The target was a bacterial response regulator.

Target sequence: MLQILLIEDEQRIAELIKRGLEEQGYAVTVAFDGLTGKKLAIGNQYDIIITDIILPSINGIDLCKQIRNVKPDVPINVVCF

Starting nanobody, numbered sequentially: QVQLVETGGGLVQPGGSLRLSCAASGFTFIIILMGWARQVPGKGLEWVSYINYGGDSDYQDSVKGRFTISRDNAKSTVYLQMNSLKPEDTAVYYCATLAVDIDTRRISSSWGQGTQVTVSS

Co-folded model of the target and the binder:
Amino acid sequence: MLQILLIEDEQRIAELIKRGLEEQGYAVTVAFDGLTGKKLAIGNQYDIIITDIILPSINGIDLCKQIRNVKPDVPINVVCF
Amino acid sequence: QVQLVETGGGLVQPGGSLRLSCAASGFTFIIILMGWARQVPGKGLEWVSYINYGGDSDYQDSVKGRFTISRDNAKSTVYLQMNSLKPEDTAVYYCATLAVDIDTRRISSSWGQGTQVTVSS
């Protein structure tokens, strides 16, 4: 089962995405802020990390760069702007 | 990659209505989430409403009760019915999706080019 980390600060949007992905056979962990998301991404193994999907932001762009710098070997579909 | 075509924007008076459409096309995808964000003049992007494949939806507080999102799965199309429009609803409305490629299991997002909605006397 593929493991997804979803980093999304809007809880209503995160829940819609989580339910949709779970219906497709993914296991989803949600982080509601960038700090928690970064800690989870660095400390755990995920197949896919999704961040900054709805509203691109400077913080989301920086978070994406930070994760890619630490996890270059993970085949990740990071959705960043 | 999913391609999006937005229609339905325009100029209306306060209290009027508009219906936005967003049609998705491309190779075989499962669309996890589809909906609308808007760029309000002088502000950043804000989400408006989203609906997932199962039909679950939610709305930003400022539009709840006035806007209705719906999905026609046969046409891969999402609609936003906007009633009781106010000048503060003036914005460029963008359709956005999150989709899974059935064959590769790759997850991607796509955005439309935007459609202008102007609410003015």

All structures and binding effects described here were computed, not measured.

## Design 1

The binder received phenylalanine in place of Ile32, glutamine in place of Asp56 and threonine in place of Leu98. On the target, the isoleucine had touched Gly20 and Leu21, the aspartate had formed a salt bridge with Arg19, and the leucine had met Ile17.

With these changes introduced, predicted affinity fell sharply below that of the starting nanobody. The complex could not be modelled reliably, so losing the salt bridge was only one possible cause.

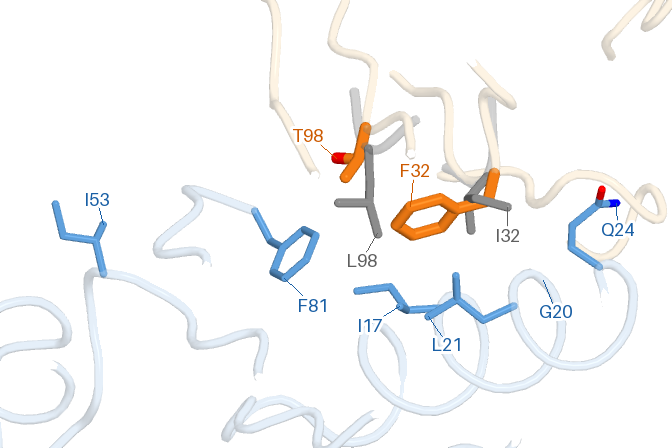
Phenylalanine in place of Ile32 and threonine in place of Leu98, with old side chains gray, new ones orange, and target residues, including Ile17 and Leu21, blue. Only one of the repeated predictions is pictured each time, with dashes for its possible hydrogen bonds; the description keeps to bonds found in a majority of the models.

## Design 2

Tyrosine went in place of Ile30, threonine in place of Leu98 and tyrosine in place of Arg105. The first two had rested against the target's Gln24 and Ile17, respectively, while the arginine had hydrogen-bonded to its Tyr26 and Gln24 backbone.

Compared with the starting nanobody, this binder showed a loss of predicted affinity. No dependable structure emerged to explain why.

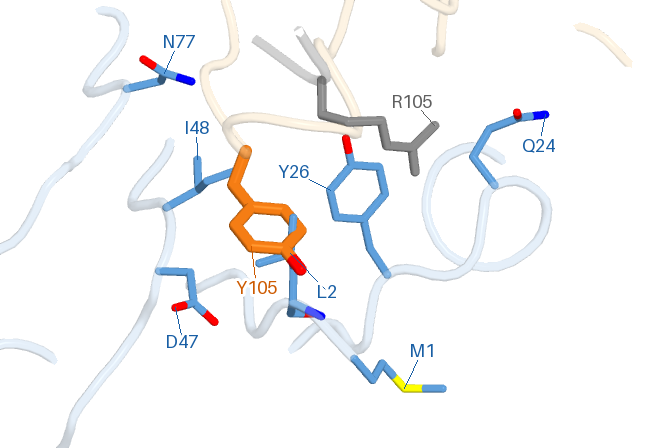
Tyrosine in place of Arg105, overlaid on the earlier pose near target Gln24 and Tyr26.

## Design 3

This design had tyrosine in place of Asp56, histidine in place of Arg106 and tryptophan in place of Ile107. The aspartate had paired with target Arg19, the arginine had grazed target Asn77, and the isoleucine had lain against target strand residues Ile48 and Ile50.

With the starting nanobody as the baseline, the changes greatly lowered computed affinity. Tryptophan may have been too bulky for the strands, though its placement was uncertain.

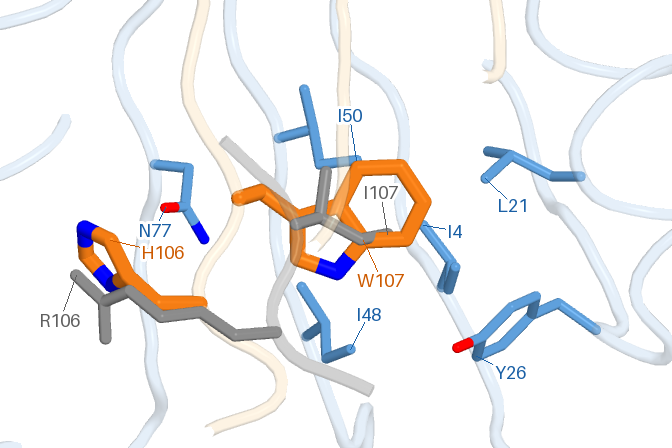
Tryptophan in place of Ile107 and histidine in place of Arg106, with target Ile48, Ile50 and Asn77.

## Design 4

The changes were proline in place of Ile32, aspartate in place of Gly54 and isoleucine in place of Val100. The old residues had, in order, contacted the target's Gly20 and Leu21, brushed its Glu23, and leaned on its Tyr26.

The mutant's predicted binding was enhanced, making it the best design so far. Ile100 reached target Gln24 as well as Tyr26, and binder Arg105 picked up target Leu2. However, Pro32 made only faint contact, Asp54 sat near the like-charged target Glu23, and binder Asn52 lost a hydrogen bond. The added packing may have outweighed these costs. All three changes were carried forward.

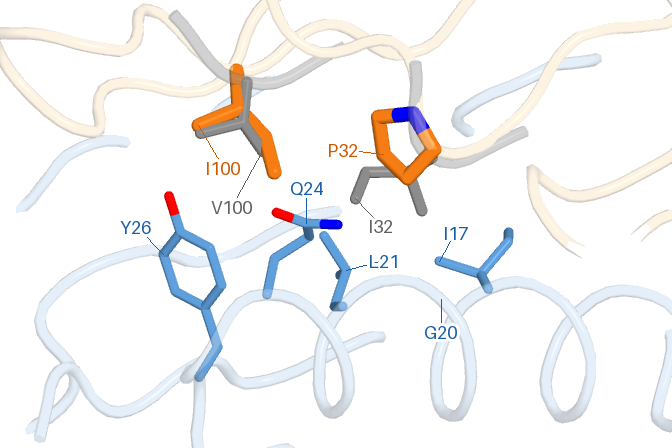
Proline in place of Ile32 and isoleucine in place of Val100, with target Leu21, Gln24 and Tyr26.

## Design 5

Next came methionine in place of Leu33, isoleucine in place of Tyr50, lysine in place of Asp54 and tryptophan in place of Leu98. Both leucines had touched target Ile17, Leu98 only lightly. The tyrosine had covered target Ile13, and the aspartate had neighboured target Glu23.

According to the prediction, the binder became much worse than design 4 at holding the target. Its position was unresolved, but reshaping three side chains against one helix may have cost more than any charge relief from lysine.

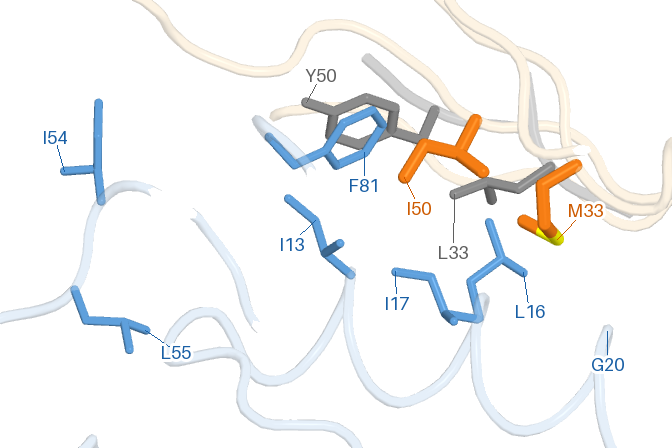
Isoleucine in place of Tyr50 and methionine in place of Leu33, with target Ile13, Leu16 and Ile17.

## Design 6

The binder took glutamine in place of Pro32, asparagine in place of Tyr50 and serine in place of Asp56. The proline had skimmed target Gly20 and Leu21, the tyrosine had met target Ile13, and the aspartate had paired with target Arg19.

Swapping these in left a far weaker predicted binder than design 4. The new contacts could not be established, but small neutral side chains would plausibly replace neither an aromatic surface nor a salt bridge.

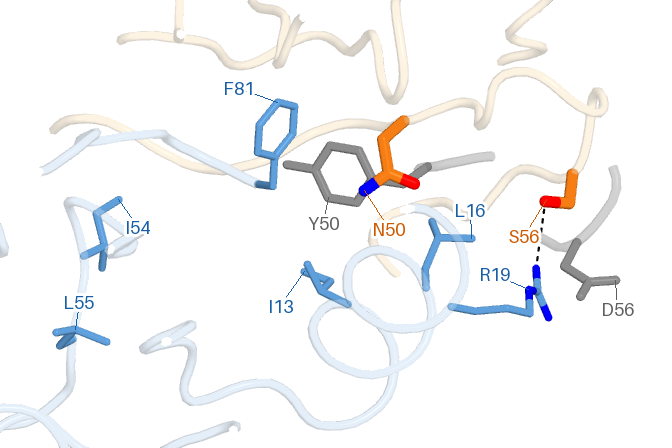
Asparagine in place of Tyr50 and serine in place of Asp56, with target Ile13 and Arg19.

## Design 7

Two reversions, isoleucine in place of Pro32 and glycine in place of Asp54, accompanied lysine in place of Ile102 and phenylalanine in place of Ser109. The proline had grazed target Gly20 and Leu21, and the aspartate had lain near target Glu23. Ile102 had lacked a lasting contact, while Ser109 had touched target Phe81.

With these changes introduced, predicted affinity rose above that of design 4, and all four were kept. Phe109 spread across target Val79, Cys80 and Phe81, a nonpolar patch suited to an aromatic ring. Ile32 settled against target Ile17, Gly20 and Leu21, Gly54 removed a like-charge pairing, and binder Asn52 regained its hydrogen bond to the target's Leu16 backbone. Lys102 found no regular partner. The ring and the reversions may all have helped.

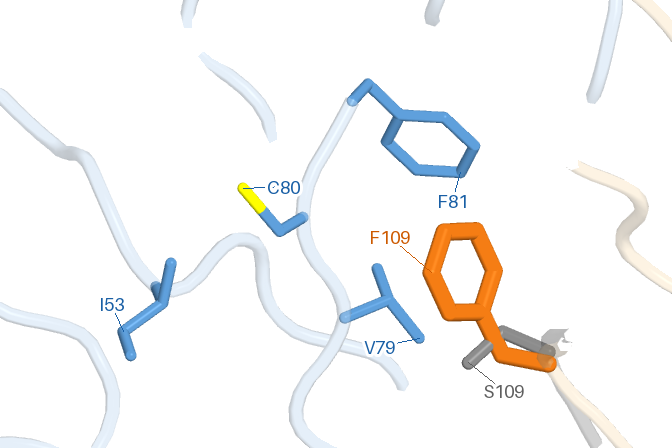
Phenylalanine in place of Ser109, with target Val79, Cys80 and Phe81.

## Design 8

Tyrosine went in place of Leu33, glutamate in place of Asp56 and asparagine in place of Ile107. On the target, the leucine had contacted Leu16, Ile17 and Phe81, the aspartate Arg19, and the isoleucine Ile50 and Asn77.

Compared with design 7, now the best design so far, this binder showed a large loss of computed affinity. No trustworthy pose emerged, although polar groups may have suited the two largely hydrophobic sites poorly.

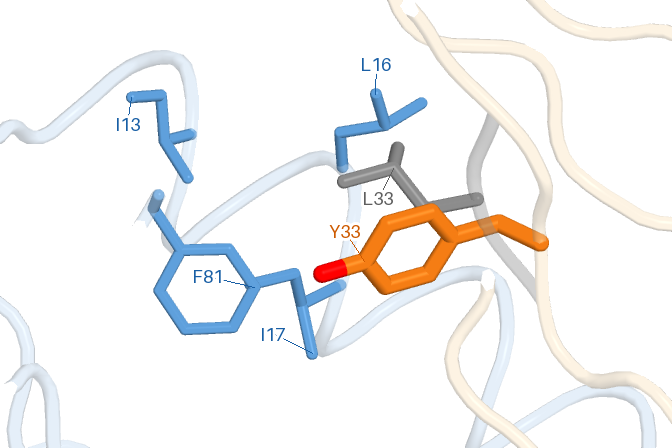
Tyrosine in place of Leu33, with target Leu16, Ile17 and Phe81.

## Design 9

This design carried histidine in place of Ile32, arginine in place of Gly54, valine in place of Ser57 and valine in place of Ile100. Ile32 had met target Ile17, Gly20 and Leu21, and Ile100 target Tyr26. The glycine and serine had only brushed target Glu23 and Leu16, respectively.

With design 7 as the baseline, the changes lowered predicted affinity steeply. The model was too uncertain to reveal a cause.

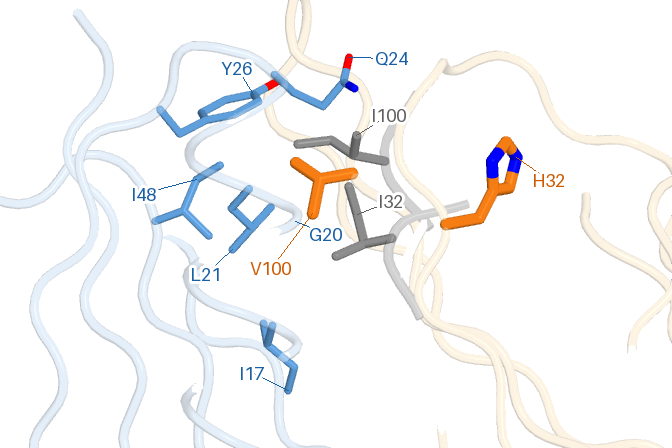
Histidine in place of Ile32 and valine in place of Ile100, overlaid on the earlier pose near target Leu21 and Tyr26.

## Design 10

The changes were leucine in place of Asp58, methionine in place of Ile100, tyrosine in place of Arg105 and asparagine in place of Ile107. On the target, the aspartate had touched Arg12, the first isoleucine Tyr26, the arginine Leu2 and Tyr26, and the second isoleucine Ile50 and Asn77.

The mutant's modelled binding was greatly diminished relative to design 7. Leu58 added target Ile13 and Met100 kept target Tyr26, but Tyr105 lacked arginine's hydrogen bond to that residue, and Asn107 no longer reached target Asn77. The binder's backbone gained a hydrogen bond from Gly54 to target Glu23 but lost one from Tyr59 to target Arg12. The losses apparently counted for more.

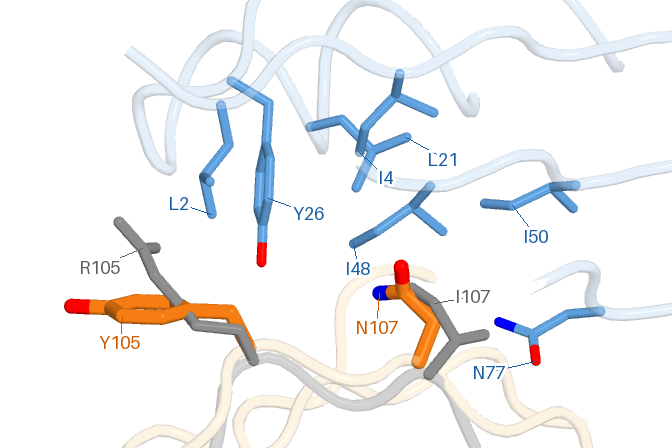
Tyrosine in place of Arg105 and asparagine in place of Ile107, with target Leu2, Tyr26 and Ile50.

## Design 11

The binder received phenylalanine in place of both Leu33 and Ile100, and glutamine in place of Arg105. The leucine had nestled against target Leu16, Ile17 and Phe81, while the other two had shared target Tyr26.

According to the prediction, this made it far worse than design 7 at holding the target. The rigid rings may have crowded sites that suited branched side chains, though no reliable structure confirmed this.

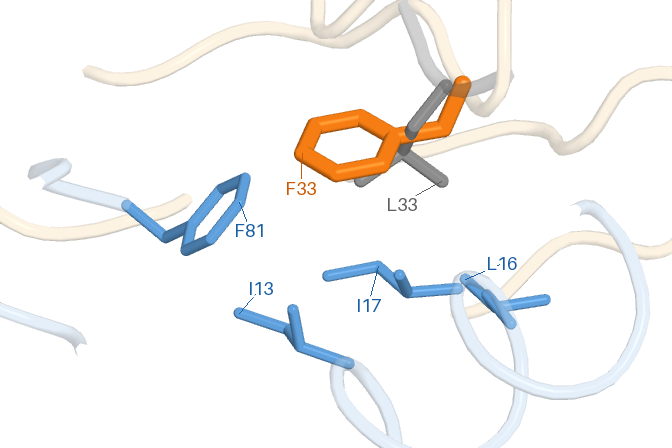
Phenylalanine in place of Leu33, overlaid on the earlier pose near target Leu16, Ile17 and Phe81.

## Design 12

Valine went in place of Ile30, glutamine in place of Asn52 and arginine in place of Gly54. The isoleucine had touched the target's Gln24, the asparagine had hydrogen-bonded to its Leu16 backbone, and the glycine had grazed its Glu23.

Swapping these in left a much weaker predicted binder than design 7. The geometry was unresolved, but hydrogen bonds need precise spacing, which glutamine's extra length may have upset.

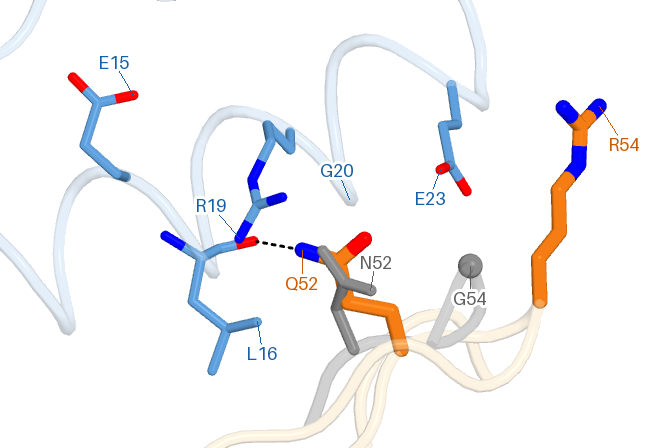
Glutamine in place of Asn52 and arginine in place of Gly54, with target Leu16, Arg19 and Glu23.

## Design 13

Next came valine in place of Ile32, serine in place of Tyr50 and asparagine in place of Asp56. On the target, the isoleucine had contacted Ile17, Gly20 and Leu21, the tyrosine Ile13 and Phe81, and the aspartate Arg19.

With these changes introduced, computed affinity fell far below that of design 7. The binder could not be placed with certainty, but less packing surface and a missing charge were plausible causes.

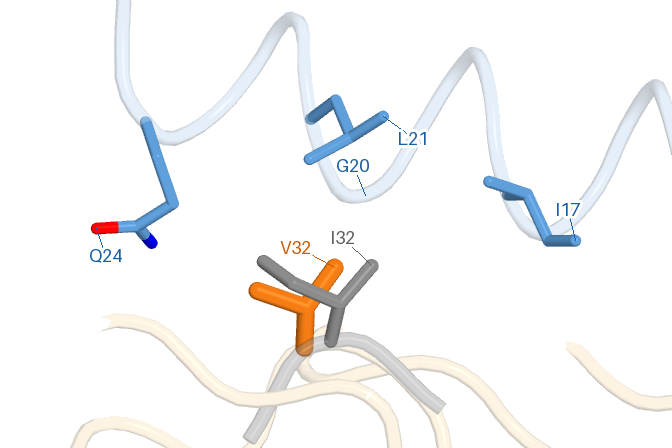
Valine in place of Ile32, with target Ile17, Gly20 and Leu21.

## Design 14

This design had valine in place of Ile100, leucine in place of Lys102, glutamine in place of Arg105 and serine in place of Phe109, all in CDR3. The isoleucine and arginine had held target Tyr26, the lysine had lacked a regular partner, and the phenylalanine had covered target Val79 through Phe81.

Compared with design 7, the binder showed a loss of predicted affinity. Val100 and Gln105 scarcely reached target Tyr26, Leu102 remained unengaged, and Ser109 kept only target Val79. Thinner packing at both patches probably contributed.

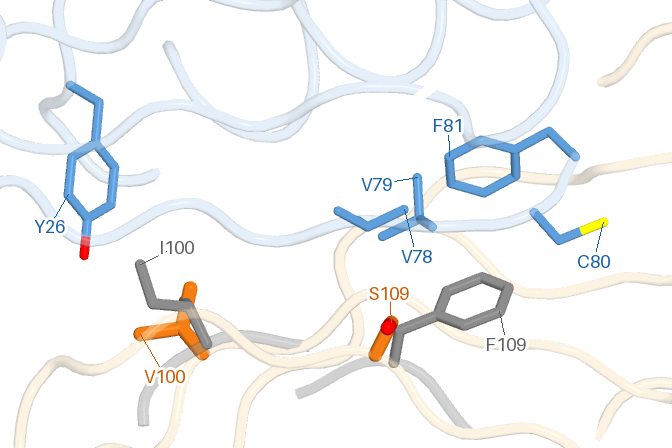
Serine in place of Phe109 and valine in place of Ile100, with target Tyr26, Val79 and Phe81.

## Design 15

The binder took alanine in place of Tyr50, lysine in place of Asp58 and leucine in place of Ile100. The tyrosine had lain against target Ile13 and Phe81, the aspartate against target Arg12, and the isoleucine against target Tyr26.

With design 7 as the baseline, these changes greatly lowered predicted affinity. Ala50 only skimmed target Ile13 and Leu16, while Leu100 retained target Tyr26. Lys58 formed a salt bridge with target Glu15 but approached the positive target Arg19. The new bridge seemingly could not offset that repulsion and the missing ring.

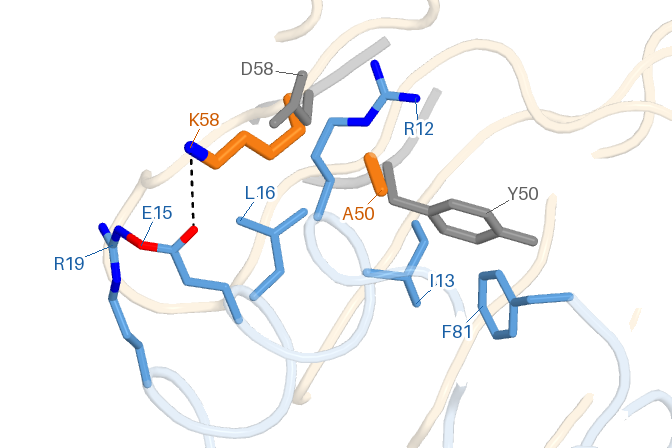
Lysine in place of Asp58 and alanine in place of Tyr50, with target Ile13, Glu15 and Arg19.

## Design 16

The changes were serine in place of Phe29, lysine in place of Ile30 and serine in place of Arg105. The phenylalanine had made no persistent contact, and the isoleucine had touched target Gln24. The arginine had met target Leu2 and hydrogen-bonded to target Tyr26.

The mutant's predicted binding was enhanced over design 7, and the changes were kept. Ser29 stayed unengaged, Lys30 still touched target Gln24, and Ser105 preserved the hydrogen bond to target Tyr26 while giving up Leu2. These contacts did not explain the gain.

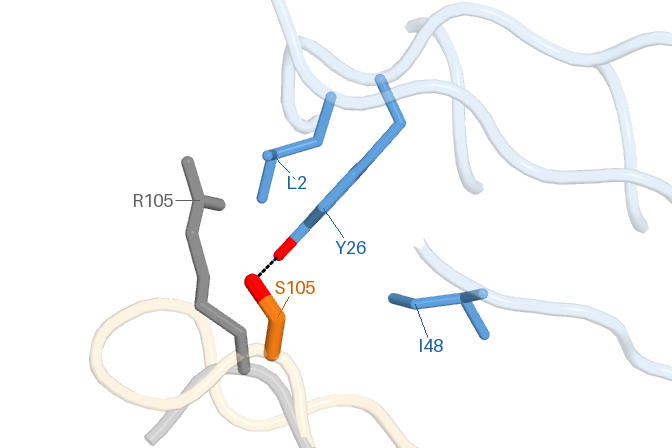
Serine in place of Arg105, with target Leu2, Tyr26 and Ile48.

## What the predictions favored

Design 16 was the best overall, with a confidently modelled interface and far better predicted binding than the starting nanobody. It carried the new residues Ser29, Lys30, Ile100, Lys102, Ser105 and Phe109.

Final sequence: QVQLVETGGGLVQPGGSLRLSCAASGFTSKIILMGWARQVPGKGLEWVSYINYGGDSDYQDSVKGRFTISRDNAKSTVYLQMNSLKPEDTAVYYCATLAIDKDTSRISFSWGQGTQVTVSS

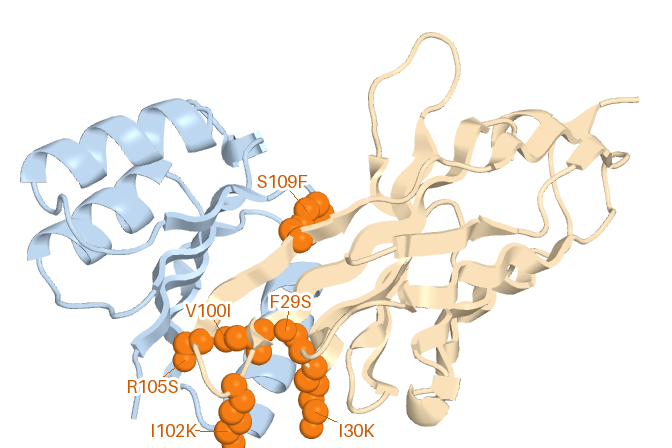
The final complex, with the target pale blue, the binder pale orange and side chains that differ from the start as orange spheres.

Because changes always came in groups, each position's preference remained an inference. Against the target's helices, the predictions favored aliphatic binder residues Ile32, Leu33 and Leu98, together with the rings of Trp47 and Tyr50. They also favored Ile100 against target Leu21 and Tyr26, Ile107 against target Ile50, and aromatic Phe109 across target Val79 through Phe81.

Polar contacts completed the interface. Binder Asp56 and Asp61 paired with target Arg19 and Arg12, respectively, and binder Asn52 and Lys102 hydrogen-bonded to the target's backbone at Leu16 and Gln24. At binder position 105, a small serine sufficed to bond with target Tyr26.

The predictions disfavored every binder that replaced Leu33, Tyr50, Asn52, Asp56, Asp58, Leu98 or Ile107. In particular, they argued against rings at 33, smaller side chains at 50, bulky or polar ones at 107, and giving up aspartate at 56, even for glutamate.